# Nanobody recognition of the FAD assembly factor SdhE

The target was the FAD assembly factor SdhE from Sphingobium.

Target sequence: MDQDQRLKRLEFRAWHRGTREADYLMGGFFDAHAPRWGEAEIAWFERLLEEDDVDIMAWAMDMQPVPQAFDGPLMQAMQVLDYVPLPGSPESRKH

Starting nanobody, numbered sequentially rather than by an antibody scheme: QVQLQESGGGLVQPGGSLRLSCAASGSTSSIIAMGWYRQAPGKQRELVAAILRKGPTNYADSVKGRFTISRDNAKNTVYLQMNSLKPEDTAVYYCTAFSLLGLAEYWGQGTQVTVSS

This is the structural model for those sequences.
Amino acid sequence: MDQDQRLKRLEFRAWHRGTREADYLMGGFFDAHAPRWGEAEIAWFERLLEEDDVDIMAWAMDMQPVPQAFDGPLMQAMQVLDYVPLPGSPESRKH
Amino acid sequence: QVQLQESGGGLVQPGGSLRLSCAASGSTSSIIAMGWYRQAPGKQRELVAAILRKGPTNYADSVKGRFTISRDNAKNTVYLQMNSLKPEDTAVYYCTAFSLLGLAEYWGQGTQVTVSS
Repeated sequence: MDQDQRLKRLEFRAWHRGTREADYLMGGFFDAHAPRWGEAEIAWFERLLEEDDVDIMAWAMDMQPVPQAFDGPLMQAMQVLDYVPLPGSPESRKH
Repeated sequence: QVQLQESGGGLVQPGGSLRLSCAASGSTSSIIAMGWYRQAPGKQRELVAAILRKGPTNYADSVKGRFTISRDNAKNTVYLQMNSLKPEDTAVYYCTAFSLLGLAEYWGQGTQVTVSS
């Protein structure tokens, strides 16, 4: 599967987690960061999305320690949470 | 749940300064952003300033350079330093917090800021 196909699959998976909270966190992160990703970042995110959403959310919100396997620059960027739409913003009204 | 308590509003002359404070209590670990909205009579509520837990800030164009939002993480408190106040800044200022869990938005009771001679 080429990188374009993997990115399309990741976009779908990130936005279809089953709760709006998880969609906004994982889908929002994907939309904001994926345009600059190469192989290492794509593979990291593919592995991350295999984990339970409760765990991913807790890591991103600093509520549980990040496992060594996911610790690094991408998790640090995920923890900024600046890509989650706030209520009343134009972005929150689009979804 | 989350409770927000504002303080620091009042009457001030044009060109003056005020500092608003907002303390969050309750289930605060899932709060990802805090900030201030304002509403003047007959107008829609508007964002004034917001700060994310990791530090990024956002300001309405009308207050950039005059207002500064800051955060004391140890106290779960945000501040709005308002300098060079204008009559147009007169409004009820509401502290807000956004929690990612439940996509919940919490609001304080509001504090009146009046800028008048």

All structures and outcomes here were computed from predicted interfaces, not measured.

## 1. Positions 32 and 54

The first candidate changed I to A at position 32 in CDR1 and K to L at position 54 in CDR2, and was expected to bind far more weakly than the starting design, the initial running best. Binder I32 had rested against target L81 and V84, while binder K54 had formed a salt bridge with target D62 and lain along Q79 and V80. The candidate could not be placed reliably. Lost nonpolar bulk, lost charge or both could have been responsible.

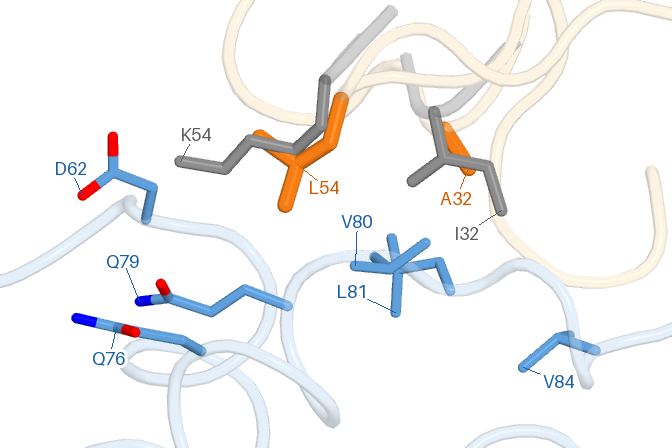
Binder I32A and K54L near target D62, Q79, V80, L81 and V84, with old side chains gray, new ones orange and target residues blue. Only one of the repeated predictions is pictured each time, with dashes for its possible hydrogen bonds; the text counts only contacts that most of the models share.

## 2. Positions 56 and 100

With P to L at position 56 in CDR2 and L to S at position 100 in CDR3, predicted binding fell sharply. Binder P56 had touched target V80, and binder L100 had covered target L25, M57, M61 and V84. No dependable pose emerged. Small, polar serine seemed a poor partner for that hydrophobic cluster, although this candidate could not separate the two mutations.

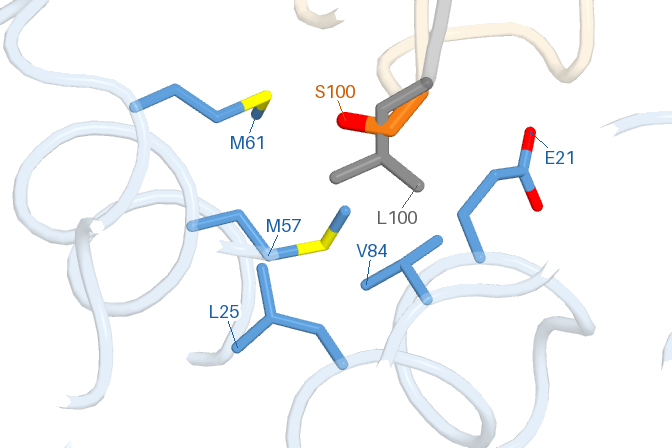
Binder L100S near target L25, M57, M61 and V84.

## 3. Position 103

L to A at position 103 in CDR3 appeared to hurt predicted binding. The leucine had lain against R20, E21 and Y24 on a target helix, and without it the binding mode became uncertain. Even charged residues offer nonpolar stretches of side chain to pack against, and alanine was probably too short to reach them.

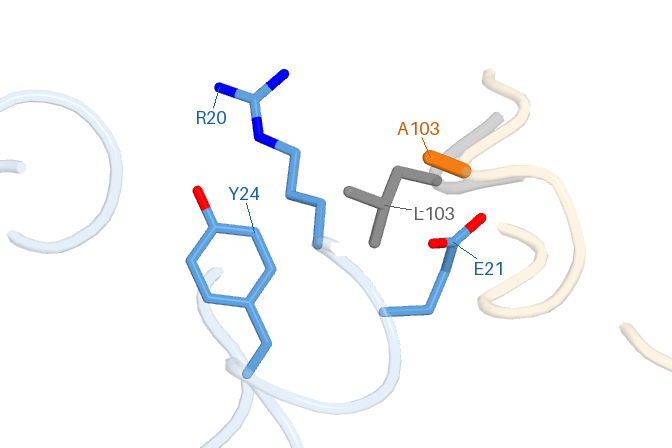
Binder L103A near target R20, E21 and Y24.

## 4. Position 98

The candidate with F to I at position 98 in CDR3 was expected to bind more weakly than the running best. Phenylalanine had contacted both L86 and P87 in a target loop, whereas isoleucine kept only P87. Since both side chains are hydrophobic, the difference probably lay in shape, with a flat ring fitting the loop better than a branched chain.

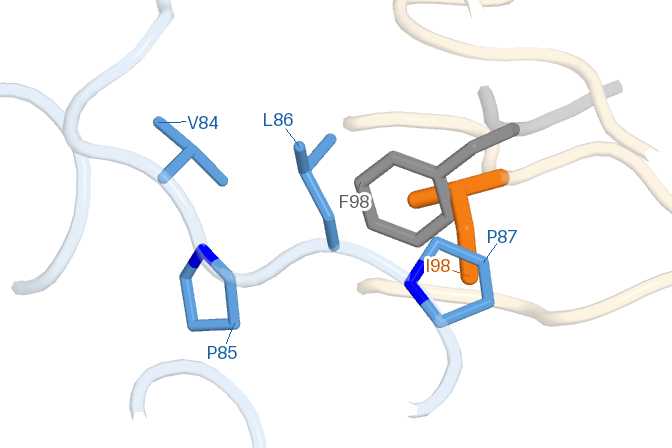
Binder F98I near target L86 and P87.

## 5. Position 53

For R to G at position 53 in CDR2, predicted binding went down. The arginine had leaned on target M61 and hydrogen-bonded to its backbone. Glycine has no side chain to do either and can also loosen a loop, which may explain why the complex could no longer be modelled with confidence.

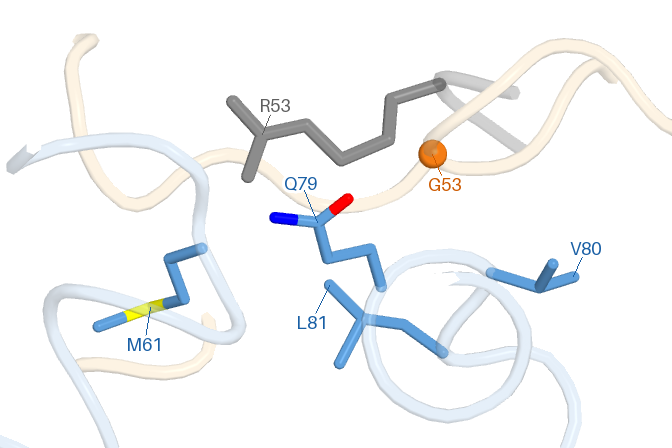
Binder R53G near target M61, Q79 and L81.

## 6. Positions 53 and 105

R to I at position 53, together with E to M at position 105 in CDR3, seemed to weaken binding in the model, and the pose was again uncertain. Isoleucine offered nonpolar bulk but could not replace the arginine's hydrogen bond to target M61. Binder E105 had rested on target P87, so its replacement may also have contributed.

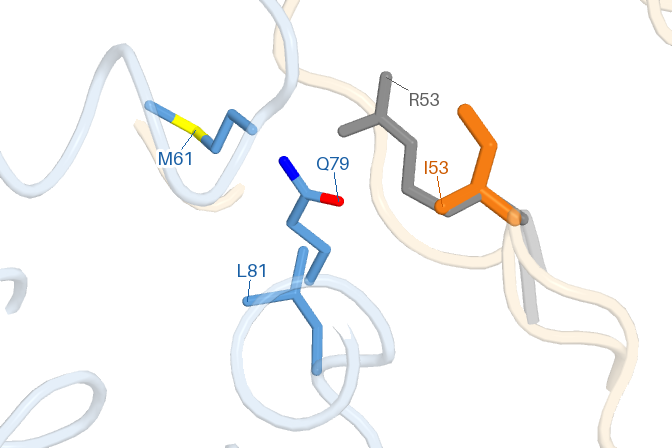
Binder R53I near target M61, Q79 and L81.

## 7. Positions 33 and 104

With A to V at position 33 in CDR1 and A to P at position 104 in CDR3, the candidate was expected to bind about as tightly as the running best. Valine touched target L86 as alanine had, and neither residue at binder position 104 engaged the target steadily. Elsewhere, binder L52, P56 and N58 gained contact with target L81, D82 and L86, respectively, while binder I32, R53 and L100 lost packing against target V84, M61 and M57. These shifts may have cancelled out.

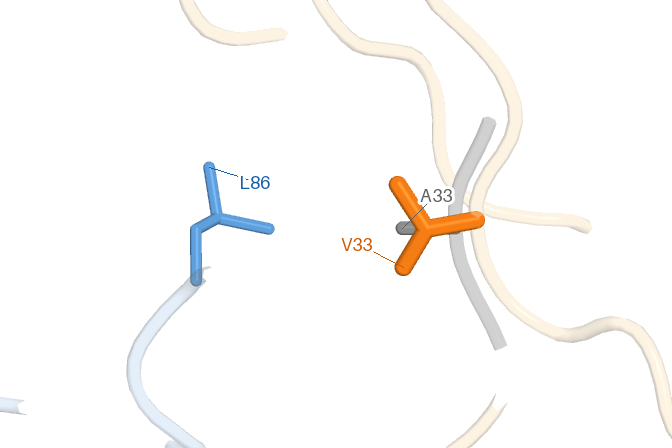
Binder A33V near target L86.

## 8. Position 56

For P to L at position 56 alone, predicted binding stayed about level. The leucine gave up proline's contact with target V80 and only grazed D82, and binder K54 also slipped away from V80. This tolerance suggested that the serine at binder position 100 had been the main liability in candidate 2.

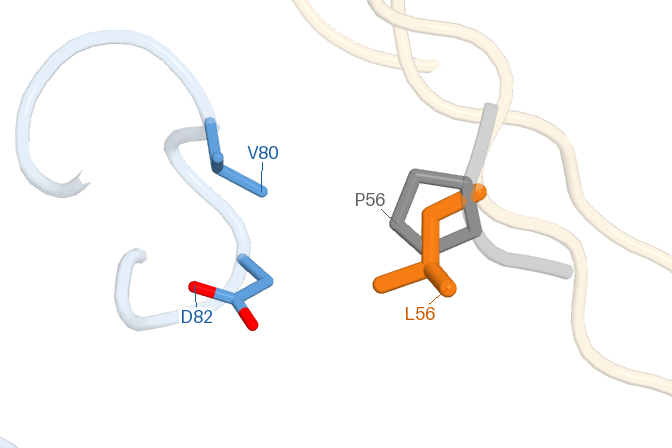
Binder P56L near target V80 and D82.

## 9. Positions 33 and 100

A to V at position 33 and L to N at position 100 appeared to hurt predicted binding badly, and no reliable pose was found. Valine had been tolerated beside target L86 in candidate 7, so suspicion fell on the asparagine. It approaches leucine in size, but its amide would find few hydrogen-bond partners among target L25, M57, M61 and V84.

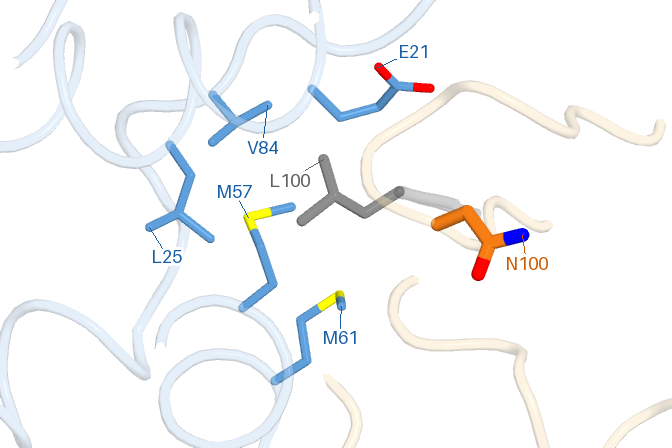
Binder L100N near target L25, M57, M61 and V84.

## 10. Positions 52 and 103

The candidate carrying L to F at position 52 in CDR2 and L to Q at position 103 was expected to bind about as well as the running best, still the starting design. The phenylalanine extended leucine's contact with target D82 to L81 and L86. The glutamine kept target R20 and E21 but lost Y24. Binder P56 also gained target D82, while binder L100 lost target M61. Gains may have offset losses, and glutamine's length seemed to preserve some of the packing along the helix.

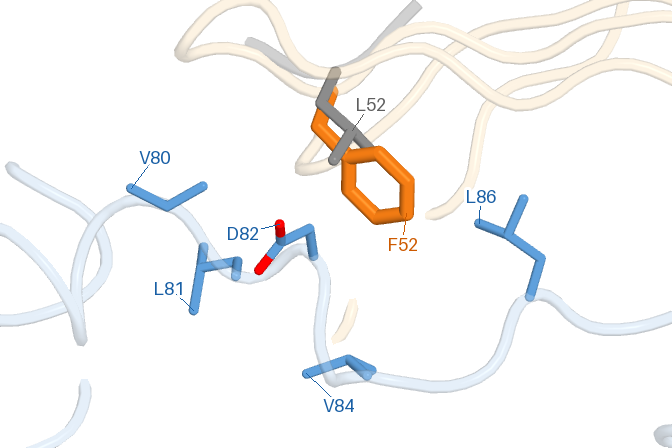
Binder L52F near target L81, D82 and L86.

## 11. Positions 30 and 104

With S to G at position 30 in CDR1 and A to V at position 104, predicted binding went up. Neither original residue had made a steady contact. The glycine only brushed target M61 and the valine had no steady partner, so the contacts did not explain the gain. An effect on loop shape was possible. Both mutations were carried forward in the new running best.

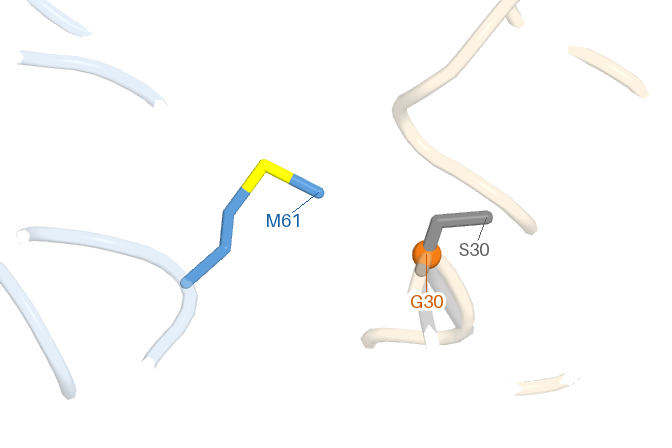
Binder S30G near target M61.

## 12. Positions 33 and 103

A to P at position 33 and L to Y at position 103 looked highly damaging to predicted binding. The alanine had touched target L86 and the leucine target R20, E21 and Y24, but the candidate had no trustworthy pose. Proline may have distorted the binder's backbone, or tyrosine may have crowded the target helix.

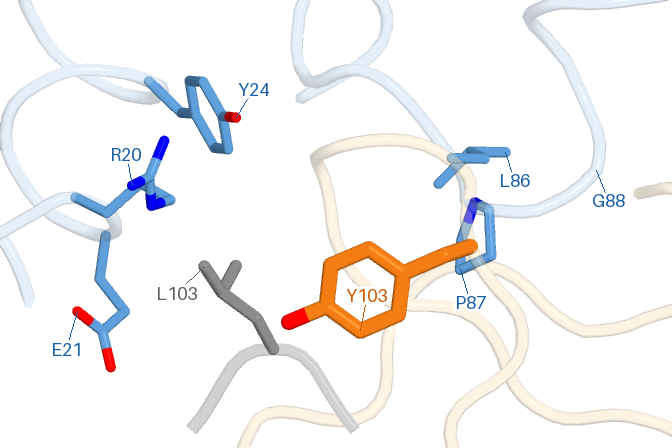
Binder L103Y, laid onto the earlier design's pose, near target R20, E21 and Y24.

## 13. Positions 53 and 56

The candidate with R to N at position 53 and P to N at position 56 was expected to bind more weakly. In the running best, binder R53 formed a salt bridge with target D62 besides its packing and hydrogen bond at M61. The shorter, neutral asparagine held no steady contact. Binder N56 only skimmed target V80 and D82, where proline had rested on V80. The earlier results made the loss of arginine the likelier cause.

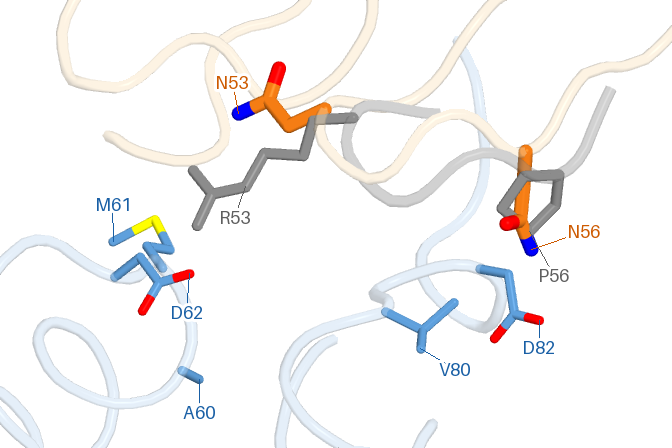
Binder R53N and P56N near target M61, D62, V80 and D82.

## 14. Positions 53 and 100

For R to Y at position 53 and L to Y at position 100, predicted binding dropped steeply, and the pose became unreliable. The first mutation removed the charge that paired with target D62. The second brought a ring and a polar hydroxyl to the site where leucine had met target E21, L25, M57 and M61. Burying that hydroxyl could have been costly, but its effect could not be separated from the loss of arginine.

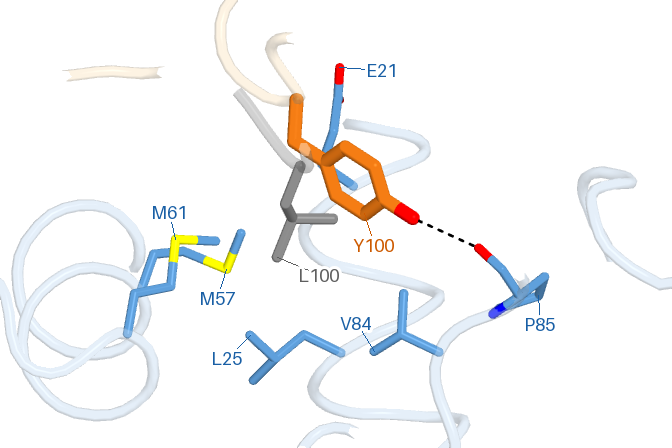
Binder L100Y near target E21, L25, M57 and M61.

## 15. Positions 98 and 101

F to V at position 98 and L to M at position 101, both in CDR3, appeared to weaken predicted binding greatly. Valine still touched target L86 and P87, though presumably with less surface than the ring. Binder L101 had sat against target M61 and M63, whereas methionine made only glancing contact with E21 and M61. Poorer packing at either position could have contributed.

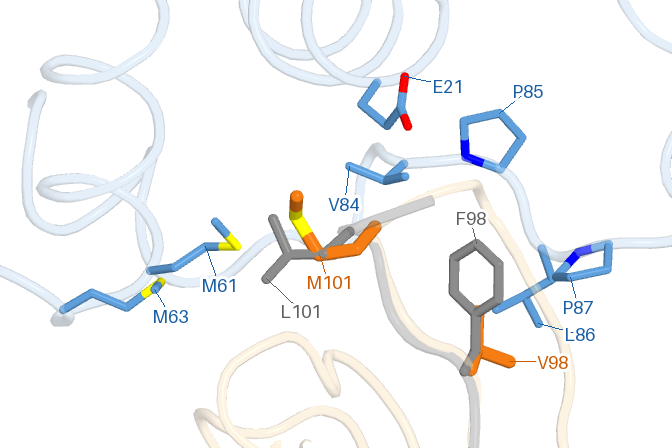
Binder F98V and L101M near target E21, M61, M63, L86 and P87.

## 16. Position 33

With A to E at position 33, the candidate was expected to bind far more tightly than the running best. Glutamate kept alanine's contact with target L86, reached G88, and hydrogen-bonded to the G88 backbone and to S89. Binder framework residue L47 also met target G88, and binder N58 hydrogen-bonded to its backbone, although binder L103 lost target R20.

A carboxylate is a good acceptor for backbone NH and serine hydroxyl groups, so it probably anchored this target loop. The mutation joined G30 and V104 in the running best.

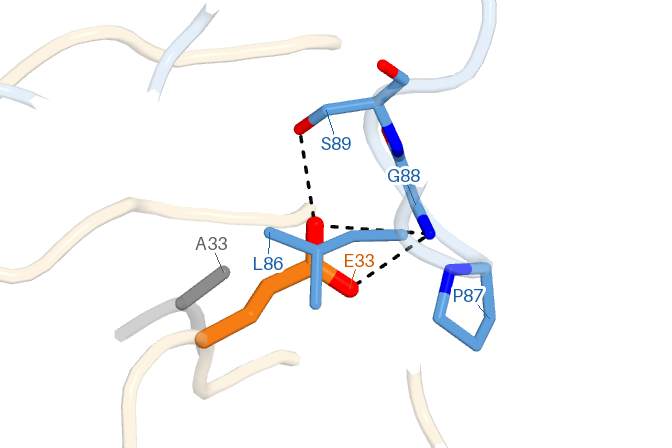
Binder A33E near target L86, P87, G88 and S89.

## 17. Positions 98 and 100

For F to Y at position 98 and L to F at position 100, predicted binding rose. In the running best, binder F98 touched only target P87, and tyrosine added L86. Binder L100 had contacted target E21, M61 and V84, and phenylalanine extended this to Y24, L25 and M57. Binder L103 also regained target R20.

The larger nonpolar side chain at position 100 seemed to fill the hydrophobic cluster more completely, while position 98 stayed aromatic. Neither mutation could be credited alone, and both were carried into the new running best.

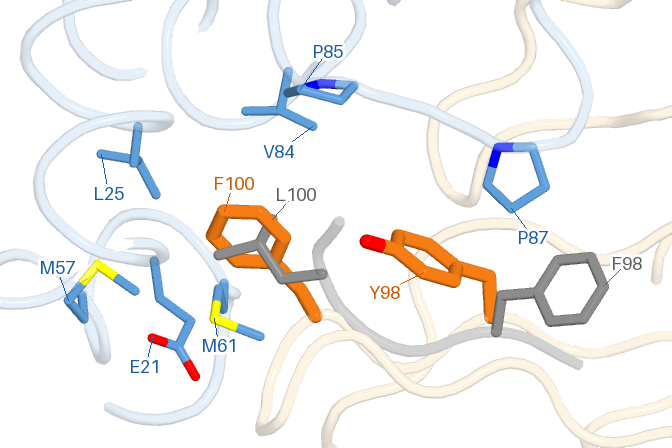
Binder F98Y and L100F near target E21, L25, M57, M61, V84 and P87.

## 18. Position 33

E to K at position 33 seemed to hurt predicted binding severely. Lysine still touched target L86 but lost the packing and backbone hydrogen bond at G88. Binder L47 and A50 also lost target G88, and binder Y37 lost its hydrogen bond to the backbone of target P87. A new bond from binder Y98 to the backbone of target P85 did not compensate. Lysine's ammonium group cannot accept hydrogen bonds, which suggested that glutamate's chemistry mattered beyond its length.

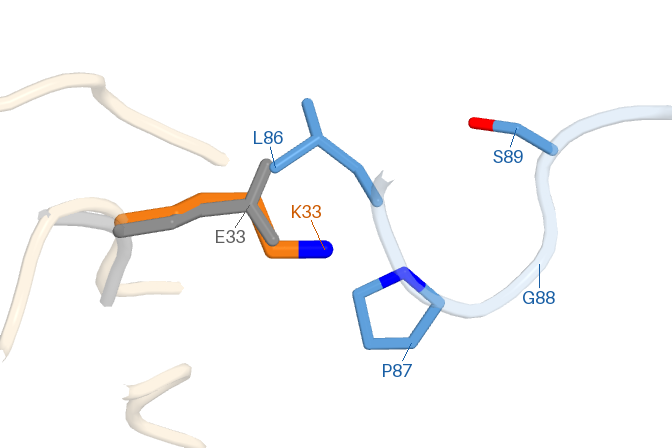
Binder E33K near target L86, P87, G88 and S89.

## 19. Positions 32 and 101

The candidate with I to E at position 32 and L to G at position 101 was expected to bind far more weakly, and it could not be positioned with confidence. Binder I32 had lain against target L81 and L86, and binder L101 against target M61 and M63. Placing a charge among leucines and removing a side chain beside methionines were both plausible causes.

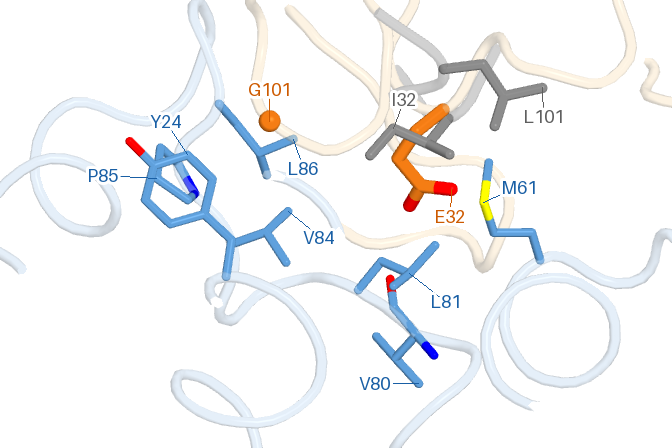
Binder I32E and L101G, laid onto the earlier design's pose, near target M61, L81 and L86.

## The resulting design

Candidate 17 was the best overall, with a confidently modelled interface and far stronger predicted binding than the start. It carried G30, E33, Y98, F100 and V104.

Final sequence: QVQLQESGGGLVQPGGSLRLSCAASGSTSGIIEMGWYRQAPGKQRELVAAILRKGPTNYADSVKGRFTISRDNAKNTVYLQMNSLKPEDTAVYYCTAYSFLGLVEYWGQGTQVTVSS

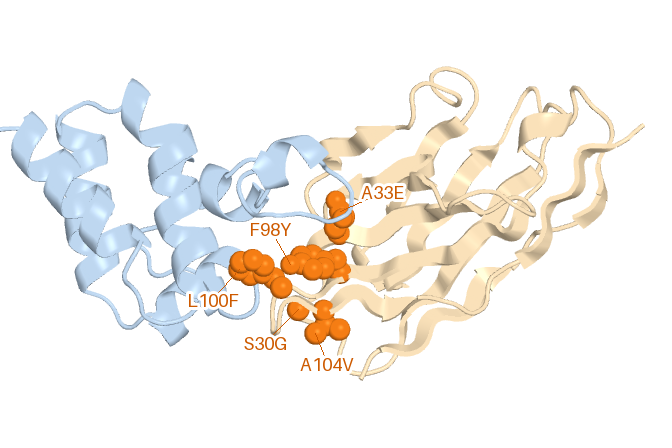
The final complex, with the target pale blue, the binder pale orange and side chains that differ from the start shown as orange spheres.

## What the target wanted from a binder

The predictions favored a large nonpolar side chain at binder position 100, facing target L25, M57, M61 and V84. Phenylalanine occupied it in the best design, while every candidate with serine, asparagine or tyrosine there fared far worse, always alongside another mutation. Binder I32 and L101 supplied further hydrophobic contact, and no candidate that replaced either did well.

At the target loop from L86 to S89, the predictions favored glutamate at binder position 33, the clearest single gain, and an aromatic ring at position 98. Binder Y37, L47, A50 and N58 helped hold the same loop. Near target M61 and D62, the preference was for arginine at binder position 53, with K54 supplying a salt bridge. Position 103 appeared to need a leucine-length side chain along target R20, E21 and Y24. Positions 52, 56 and 104 seemed more permissive.

The changes to avoid, by these predictions, were lysine at binder position 33, loss of the arginine at 53, a small branched residue at 98, a polar group at 100 and truncation at 103.